Tuning an antibody Fv against a Bacillales HeH/LEM domain protein

The starting design was an antibody Fv that sat against a HeH/LEM domain-containing protein from Bacillales, mostly through its light-chain loops and heavy-chain CDR3. All structures and binding outcomes here were computed, not measured.

Target: MPFNVVLAKNAKVNGKRYKSGQTAENVSDELFEELEERGLVTSHEAVENNDDKLPDYKKITADQIKEQLAKLEIDFEGVADKKDLYALLEEALKKEGE

Starting design: VH: QVQLQQPGAELVKPGASVKLSCKASGYTFTKHLMHWVKQRPGRGLEWIGRIDPKNGKTKYNEKFKSKATLTVDKPSSTAYMQLSSLTSEDSAVYYCARMDGWSISSGQYWGQGTTLTVSS VL: QAVVTQESALTTSPGETVTLTCRSSTGAITLLMAVNWVQEKPDHLFTGLIGGTDRRYPGVPARFSGSLIGDKAALTITGAQTEDEAIYFCALRDGRHWVFGGGTKLTVL

The two are predicted to dock like this:
């Protein structure tokens, strides 16, 4: 969950310099925790994530993707490459409104 | 600040229909799916279905396809679930919930539930 | 449709680490099933703890963590507290729909 962060002090965030009172946008969870620990956060607001994205394809297997495609009744015969299976699953879920 | 407001109770006769409401506030209604969940005493939770308020598209648990109809009213930020042909098996607490898929949002929020009693 | 199974009840003590599990009848639970963990307290007070298998919602205490262990999903409470006494549900995505587990009653004595 990224955050928009109002900075308490001058700071460099994601390679950009900010002055006290300025807002750094789309700060990652990990970076937000670091900024908080350093006393650099005046306030914050969670950025709502409106994109529901599948897990990183590197963290899942082709067999796991095939299992989900089968449950969705999507034909994947002849599709061997994991990136292609992942794209097929991604497209199937997009068309279904999920 | 996010709230999902549901009526506390509904009392209806067998054979009738009821339309349960869920008024959302504190977030942009059309940017999050709305889910509906049934809870009977001692029986855990059953997912009924969900609706995308942006376009009205629904998905249902097969068990509930002939029982429940999900709709939304965008101007009032209100989701509805109509339950038809009520029987005593429909007596339960019904929740609306803002649930996420793989990416999480600022929170998962639940209404406090509507207790539906189907009684002659 | 998958059947999702949880321990019916577990007992722990304040300060102990406890792990609740969630199992699917159709096979190993994977990241594609987007496991959620939800806490129910009296009077129908539901709080989402974990989404996307291992992501803690903002404001949820750090003692709660989600993971996959073997074929199961797990909710671990590291240093349980008396206020953690509740019913815990897992929910997982099975294709196009969600399935809830039966819930685990956690007693903290």

Numbering runs sequentially along each chain rather than following an antibody scheme. Light-chain L31 and L32 lay on a largely nonpolar patch around target P55 and I60, with heavy-chain W102 alongside, against target K53, L54, P55 and L93. Light-chain D94 and R96 formed salt bridges with target K71 and E96, respectively. Each variant was made from the template, meaning the best design so far, and compared with it.

The first mutation was light-chain R93N, at an arginine that only grazed target L93. The variant was predicted to lose a great deal of affinity, and it had no reliable pose. So slight a contact does not explain that, though the arginine may have supported its loop or complemented this acidic target.

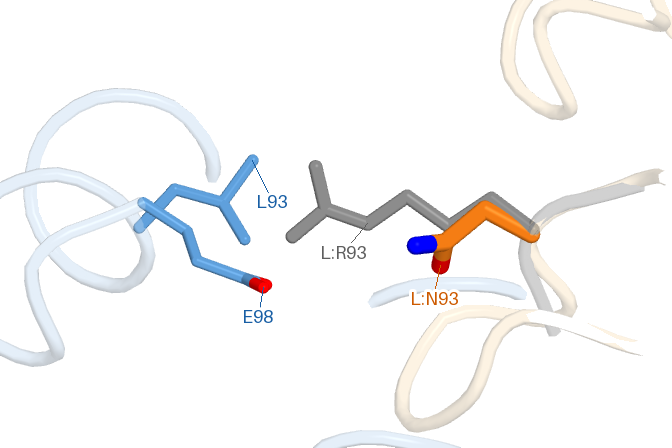
Light-chain R93N overlaid on the template's pose near target L93 and E98, with the old side chain gray, the new one orange and the target's residues blue. These views use one predicted model apiece and draw its polar contacts as dashes; some don't hold up in repeat predictions, and the text doesn't count them.

Light-chain M33I changed a methionine that brushed target E67, Q68 and K71. The computed verdict was a loss. Isoleucine still brushed Q68 and K71, but the pose shifted. Light-chain W98 gained a hydrogen bond to target D51, while light-chain L31 and D94 stopped packing on target P55 and K71, respectively. Branching close to the backbone may have disturbed the loop.

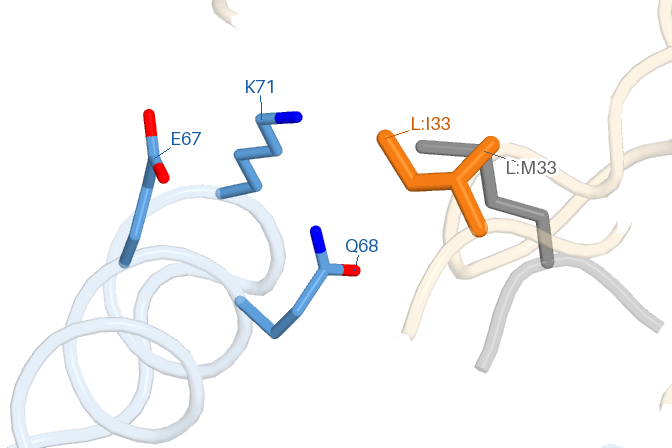
Light-chain M33I beside target E67, Q68 and K71.

Next came heavy-chain K31R, R50V and S105N with light-chain L31F. Heavy-chain K31 and S105 had no steady contact, R50 grazed target E96 and G97, and the light-chain leucine packed on target P55, K59 and I60. Together the mutations compromised predicted affinity. No dependable pose emerged, and the cause could not be assigned to any one change.

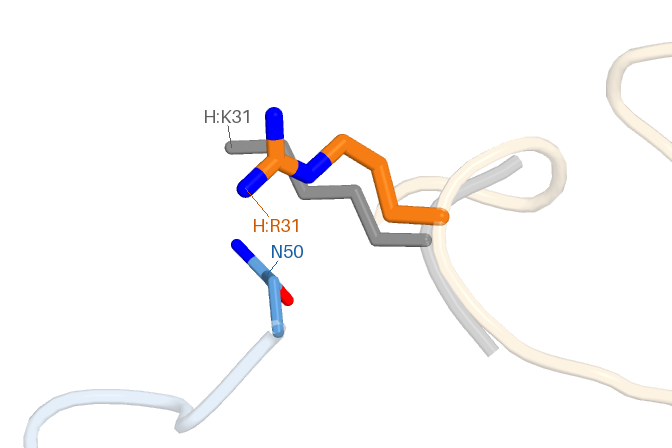
Heavy-chain K31R overlaid on the template's pose near target N50.

Light-chain R96Y replaced the arginine that packed on target L72 and paired with E96. The short version: better predicted binding, so this became the template. Tyrosine packed on target L72, L93, E96 and E98 in a shifted pose. A broad ring probably suited this partly nonpolar surface well enough to outweigh losing both the salt bridge and the hydrogen bond from light-chain T26 to target K71.

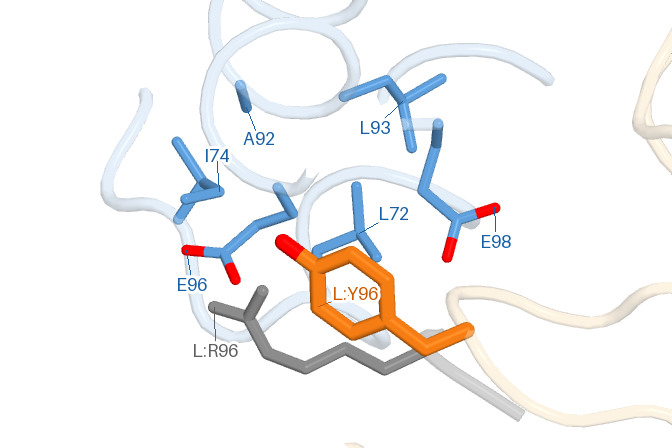
Light-chain R96Y among target L72, L93, E96 and E98.

Heavy-chain W102A and I104Y were combined with light-chain D54Y and G95N. The tryptophan covered target K53, L54, P55 and L93, the isoleucine touched target M1, the aspartate had no steady partner, and the glycine backbone hydrogen-bonded to target Q68. This variant was expected to lose affinity heavily and gave no trustworthy pose. Removing the large ring was a plausible cause, but so was replacing a glycine in a contact loop.

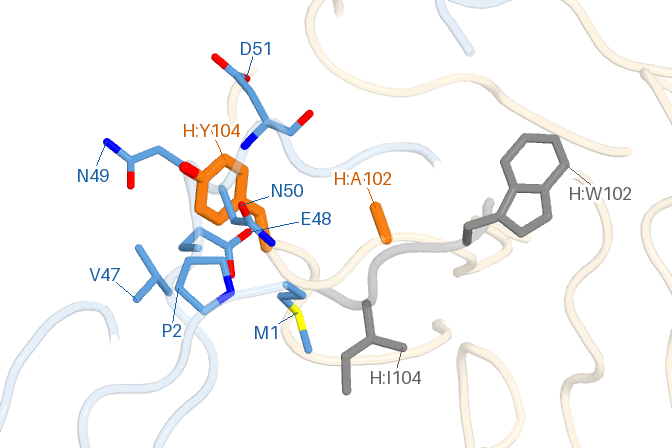
Heavy-chain W102A and I104Y overlaid on the template's pose near target M1, P2 and V47 through D51.

Heavy-chain W102F, on its own, put a smaller ring at that same site. The prediction came out about neutral, and the template stayed. Phenylalanine packed on the same target residues, suggesting that a single ring was enough. The pose shifted, adding salt bridges from heavy-chain K57 to target E96 and from light-chain R55 to target D52, without a clear net benefit.

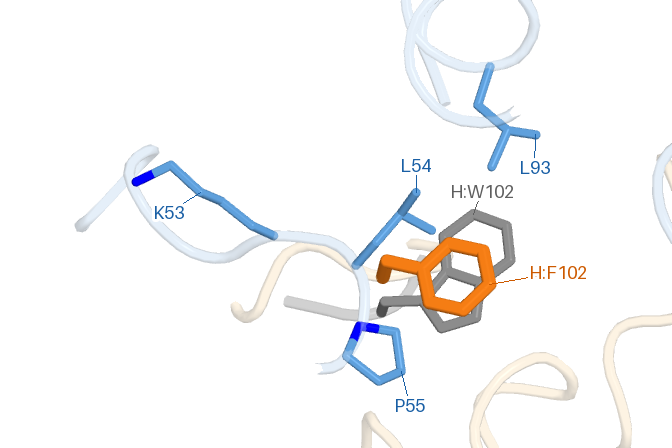
Heavy-chain W102F by target K53, L54, P55 and L93, with the old binder overlaid on the new pose.

Heavy-chain W102F then returned with heavy-chain Q108N and light-chain T30N and R55K. Q108 had no steady contact, T30 packed on target Q64, and R55 paired with target D29 in the template. These mutations boosted predicted affinity, and all were carried forward. Heavy-chain F102 packed on target L54, P55 and L93, light-chain N30 kept Q64, and the other two had no steady partner. The shifted pose also lost heavy-chain contacts to target E48, so the contacts offer no clear explanation. Since W102F alone was neutral, the gain presumably needed at least one of its companions.

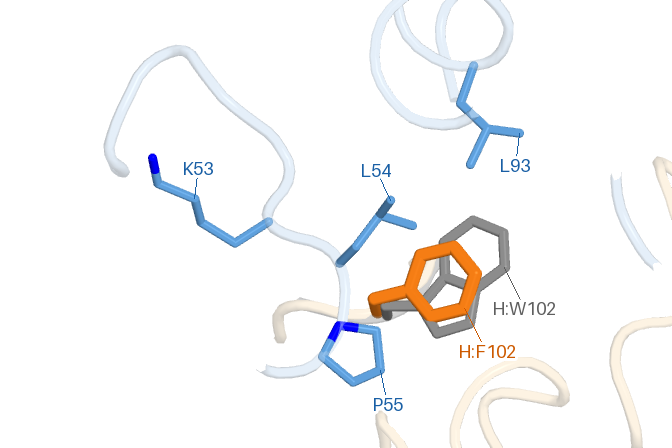
Heavy-chain W102F near target K53, L54, P55 and L93, with the old binder overlaid on the new pose.

The next variant carried heavy-chain H32K, L33Q and S105N plus light-chain L32W. Those heavy-chain residues had hydrogen-bonded to target E45, packed on G97 and grazed E48, respectively. The light-chain leucine nestled among target P55, I60, Q64, I65, Q68 and L89. In brief, modelled binding was much worse, with no convincing pose. Tryptophan may have been too bulky for that hollow, although it was not tested alone.

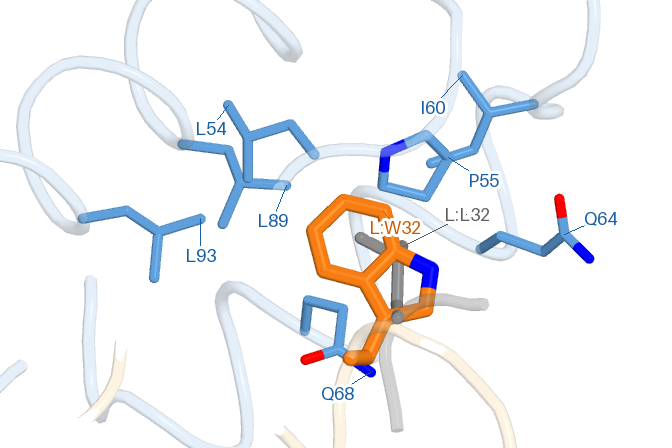
Light-chain L32W with target L54, P55, I60, Q64, Q68, L89 and L93.

Heavy-chain L33T and light-chain N30Y and L31Q altered residues resting on target G97, Q64 and the P55/K59/I60 patch, respectively. The variant was predicted to lose affinity by a wide margin. Tyrosine added hydrogen bonds to target E67 and Q68, but glutamine let go of I60 and threonine had no steady contact. Light-chain R93 and Y96 also stopped packing on target E98. The new polar contacts apparently could not repay the lost packing.

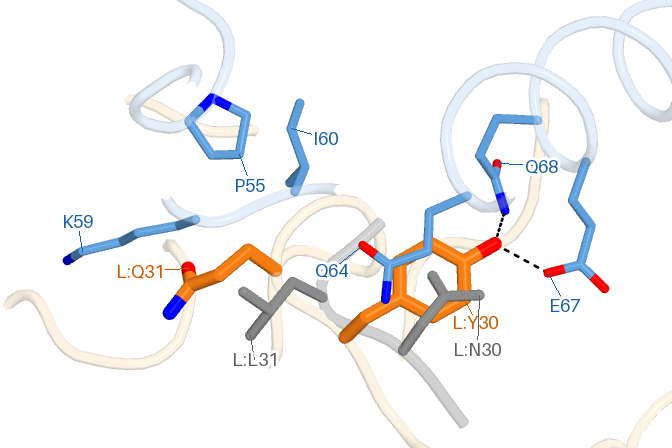
Light-chain L31Q and N30Y against target P55, K59, I60, Q64, E67 and Q68.

Heavy-chain S103Q, S105R and S106K came with light-chain L32S. The serines only skimmed target K53, E45 and E48, whereas the leucine filled the hollow by target I60 and L89. The modelled verdict was a large loss. The Fv took a different pose, with heavy-chain Q103 on target A70 and F76, heavy-chain R105 paired with target E67, and no steady contact for light-chain S32 or heavy-chain K106. A small polar residue probably could not replace the leucine anchor, though the longer heavy-chain side chains may also have redirected the Fv.

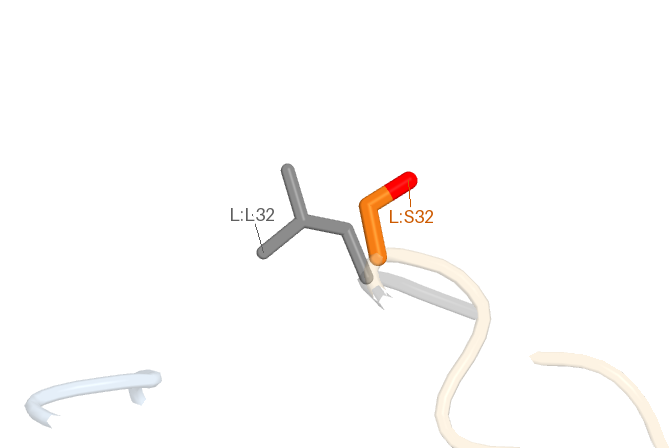
Light-chain L32S, with the old binder overlaid on the new pose and no target residue close enough to draw.

Heavy-chain K57T, F102P and S103L followed. The lysine brushed target K95 and E96, the phenylalanine packed on L54, P55 and L93, and the serine grazed K53. This set lowered the expected affinity. Threonine made no steady contact, proline touched target L93 and E98, and leucine spread across target K53, L54, E90, L93 and K94. Neither of the latter two covered P55, and light-chain L31 slipped off target I60, so the new packing may have come at the expense of the central patch.

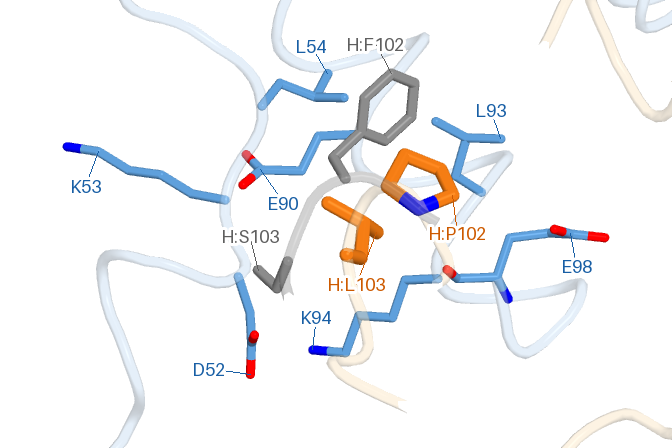
Heavy-chain S103L and F102P near target K53, L54, E90, L93, K94 and E98, with the old binder overlaid on the new pose.

Heavy-chain L33F and K57R were joined by light-chain R93H. The leucine rested on target G97, the lysine skimmed K95 and E96, and the arginine by now formed a salt bridge with target E98. The predicted upshot was far weaker binding. Heavy-chain R57 reached the backbone of target E98, but the phenylalanine only grazed E96 and the histidine had no steady partner. The shifted pose also broke the bridges from heavy-chain R50 to target E98 and light-chain D94 to target K71. Lost charge pairing was a reasonable suspect.

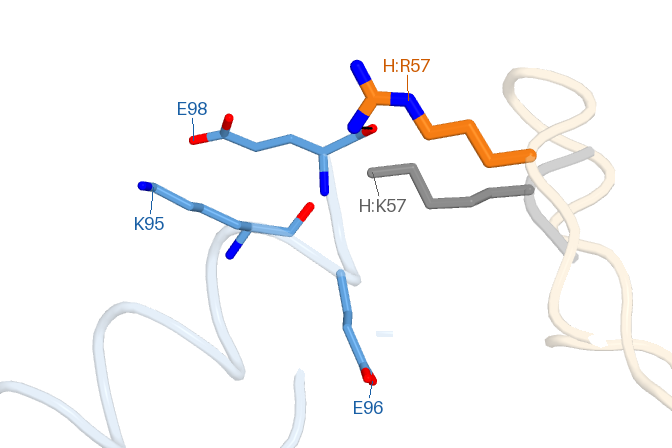
Heavy-chain K57R beside target K95, E96 and E98.

Heavy-chain D100P and I104V were tried with light-chain M33L. Only the isoleucine had been touching the target, lightly, at E48. The variant was predicted to gain affinity and became the template. Valine packed on target D51 and hydrogen-bonded through its backbone to D52, while proline grazed target E98 and leucine grazed Q68. As the pose shifted, heavy-chain Y27 gained target E30, and heavy-chain R50 switched its salt bridge from target E98 to E96. Proline may have stiffened the loop while removing an acid near an acidic surface, but no mutation was isolated.

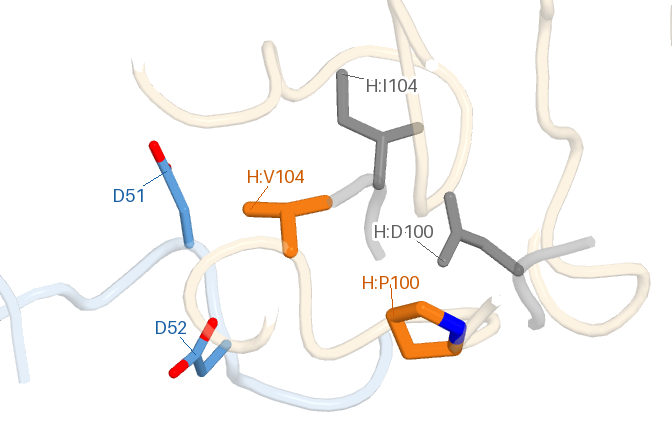
Heavy-chain I104V and D100P, with target D51 and D52.

Heavy-chain R98Q and S103V went in with light-chain L31I and R93T. The heavy-chain arginine paired with target E30, the serine and light-chain arginine both held target E98, and the leucine lay on target P55, K59 and I60. The calculated verdict was a steep loss, without a reliable pose. Removing two positive charges and a hydroxyl that all engaged target acids could account for it, as could reshaping the leucine.

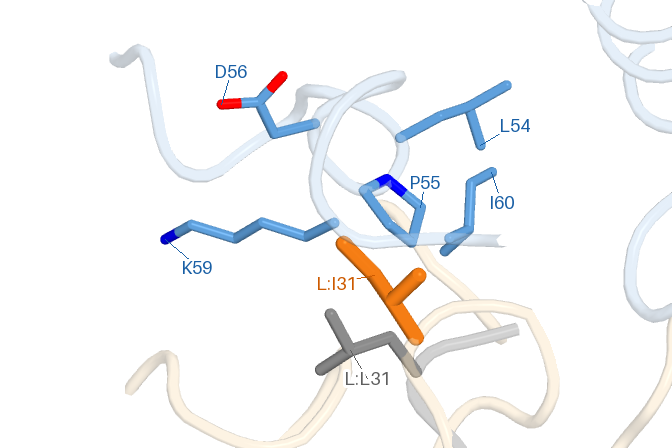
Light-chain L31I overlaid on the template's pose near target L54, P55, D56, K59 and I60.

Heavy-chain F102L was a single mutation, at a residue that now packed on target L54, P55 and E98 and made a backbone hydrogen bond to E98. It severely compromised predicted affinity. Leucine settled against target D52, L54, E90, L93 and K94, leaving P55, and the backbones of heavy-chain G101 and S103 lost their bonds to target E98. Hydrophobicity alone was evidently insufficient, and a flat ring probably helped hold the loop in place.

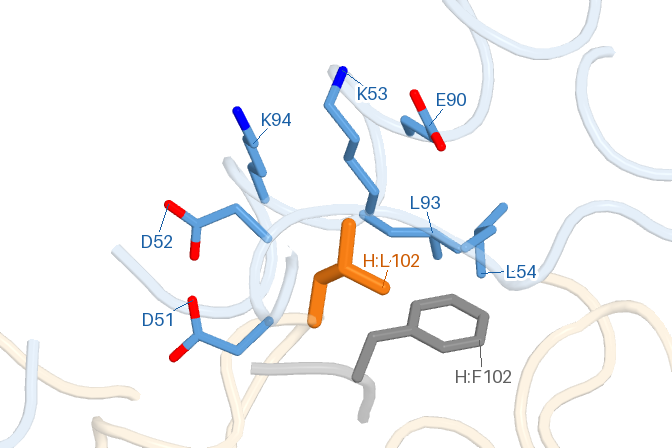
Heavy-chain F102L among target D52, L54, E90, L93 and K94.

Heavy-chain R50F, G101S and F102W were combined with light-chain Y96S. The arginine paired with target E96, the glycine and phenylalanine bonded to E98, with the ring on L54 and P55, and the tyrosine packed on target L72 and E96. In short, binding was expected to be much poorer. Heavy-chain S101 still bonded to target E98 and W102 still covered L54 and P55, but heavy-chain F50 and light-chain S96 barely reached the target. Since tryptophan and phenylalanine had been comparable earlier, the loss of contacts around target E96 seemed the likelier cause.

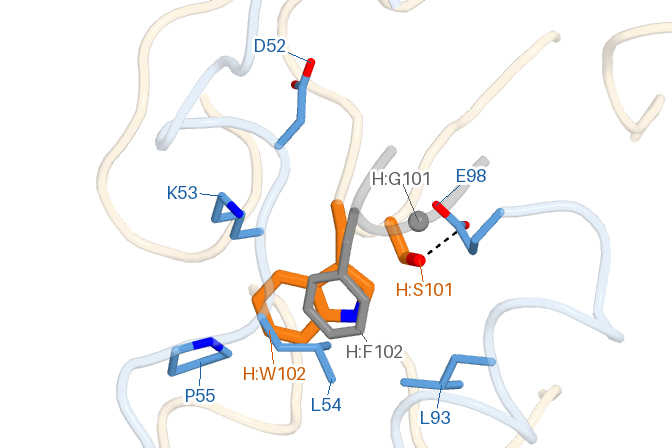
Heavy-chain F102W and G101S near target K53, L54, P55, L93 and E98.

Heavy-chain K59H and S105N came with light-chain L31Q and R93N. The lysine paired with target E73, the serine hydrogen-bonded to D52, the leucine covered the P55 patch, and the arginine paired with E98. This variant was expected to lose much of its affinity, and no credible pose was found. Light-chain R93N had been damaging alone in the starting design, so it may have contributed here too.

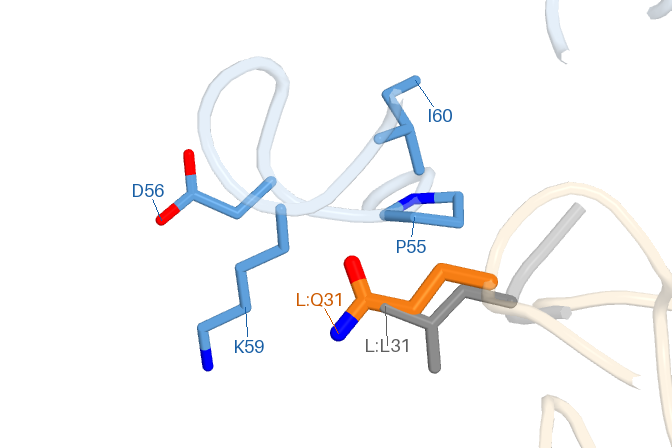
Light-chain L31Q overlaid on the template's pose near target P55, D56, K59 and I60.

Heavy-chain Y27N and S105N were tested with light-chain L32V. The tyrosine packed on target E30, the serine bonded to D52, and the leucine sat in the hollow by I60 and L89. The predicted verdict was a large loss, again with no dependable pose. Valine may have been too short for the hollow, although the heavy-chain changes could share the blame.

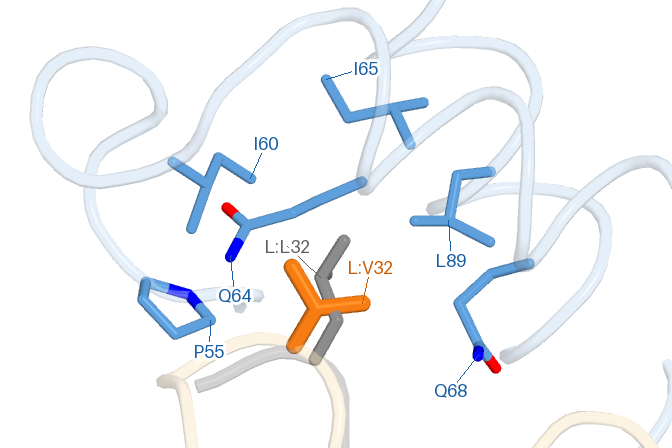
Light-chain L32V overlaid on the template's pose among target P55, I60, Q64, I65, Q68 and L89.

The best design overall carried heavy-chain D100P, W102F, I104V and Q108N with light-chain T30N, M33L, R55K and R96Y. It was predicted to bind far better than the start, with a confidently modelled interface.

Final design: VH: QVQLQQPGAELVKPGASVKLSCKASGYTFTKHLMHWVKQRPGRGLEWIGRIDPKNGKTKYNEKFKSKATLTVDKPSSTAYMQLSSLTSEDSAVYYCARMPGFSVSSGNYWGQGTTLTVSS VL: QAVVTQESALTTSPGETVTLTCRSSTGAINLLLAVNWVQEKPDHLFTGLIGGTDKRYPGVPARFSGSLIGDKAALTITGAQTEDEAIYFCALRDGYHWVFGGGTKLTVL

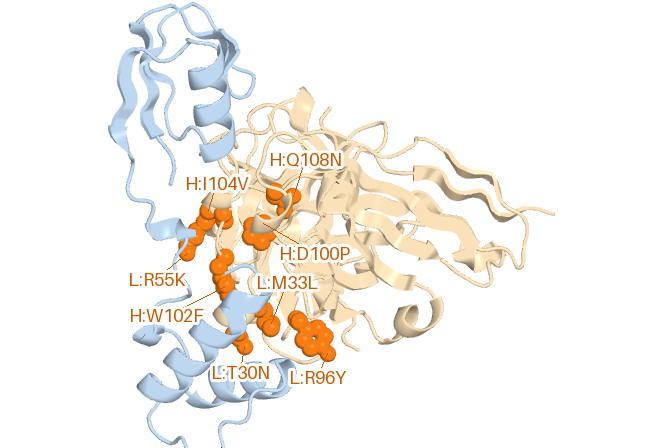
The final complex, with the target pale blue, the binder pale orange and side chains that differ from the start as orange spheres.

For this target, the predictions favor a nonpolar center with polar and charged partners around it. Heavy-chain 102 should be aromatic over target L54 and P55, and light-chain 96 did better as tyrosine than arginine against target L72 and E96. Leucine looks safest at light-chain 31 and 32, around target P55, I60 and L89, though those positions were only changed alongside others.

Around that center, the models favor keeping light-chain R93, supported by its own single mutation and finally paired with target E98. Less directly, they support heavy-chain R50, K59 and R98 opposite target E96, E73 and E30, light-chain D94 opposite target K71, and small residues at heavy-chain 101, 103 and 105 that hydrogen-bond to target E98 and D52. They argue against a nonaromatic residue at heavy-chain 102, isoleucine at light-chain 33, stripping the positive charges that face target acids, and trading central packing for extra contacts at the edge.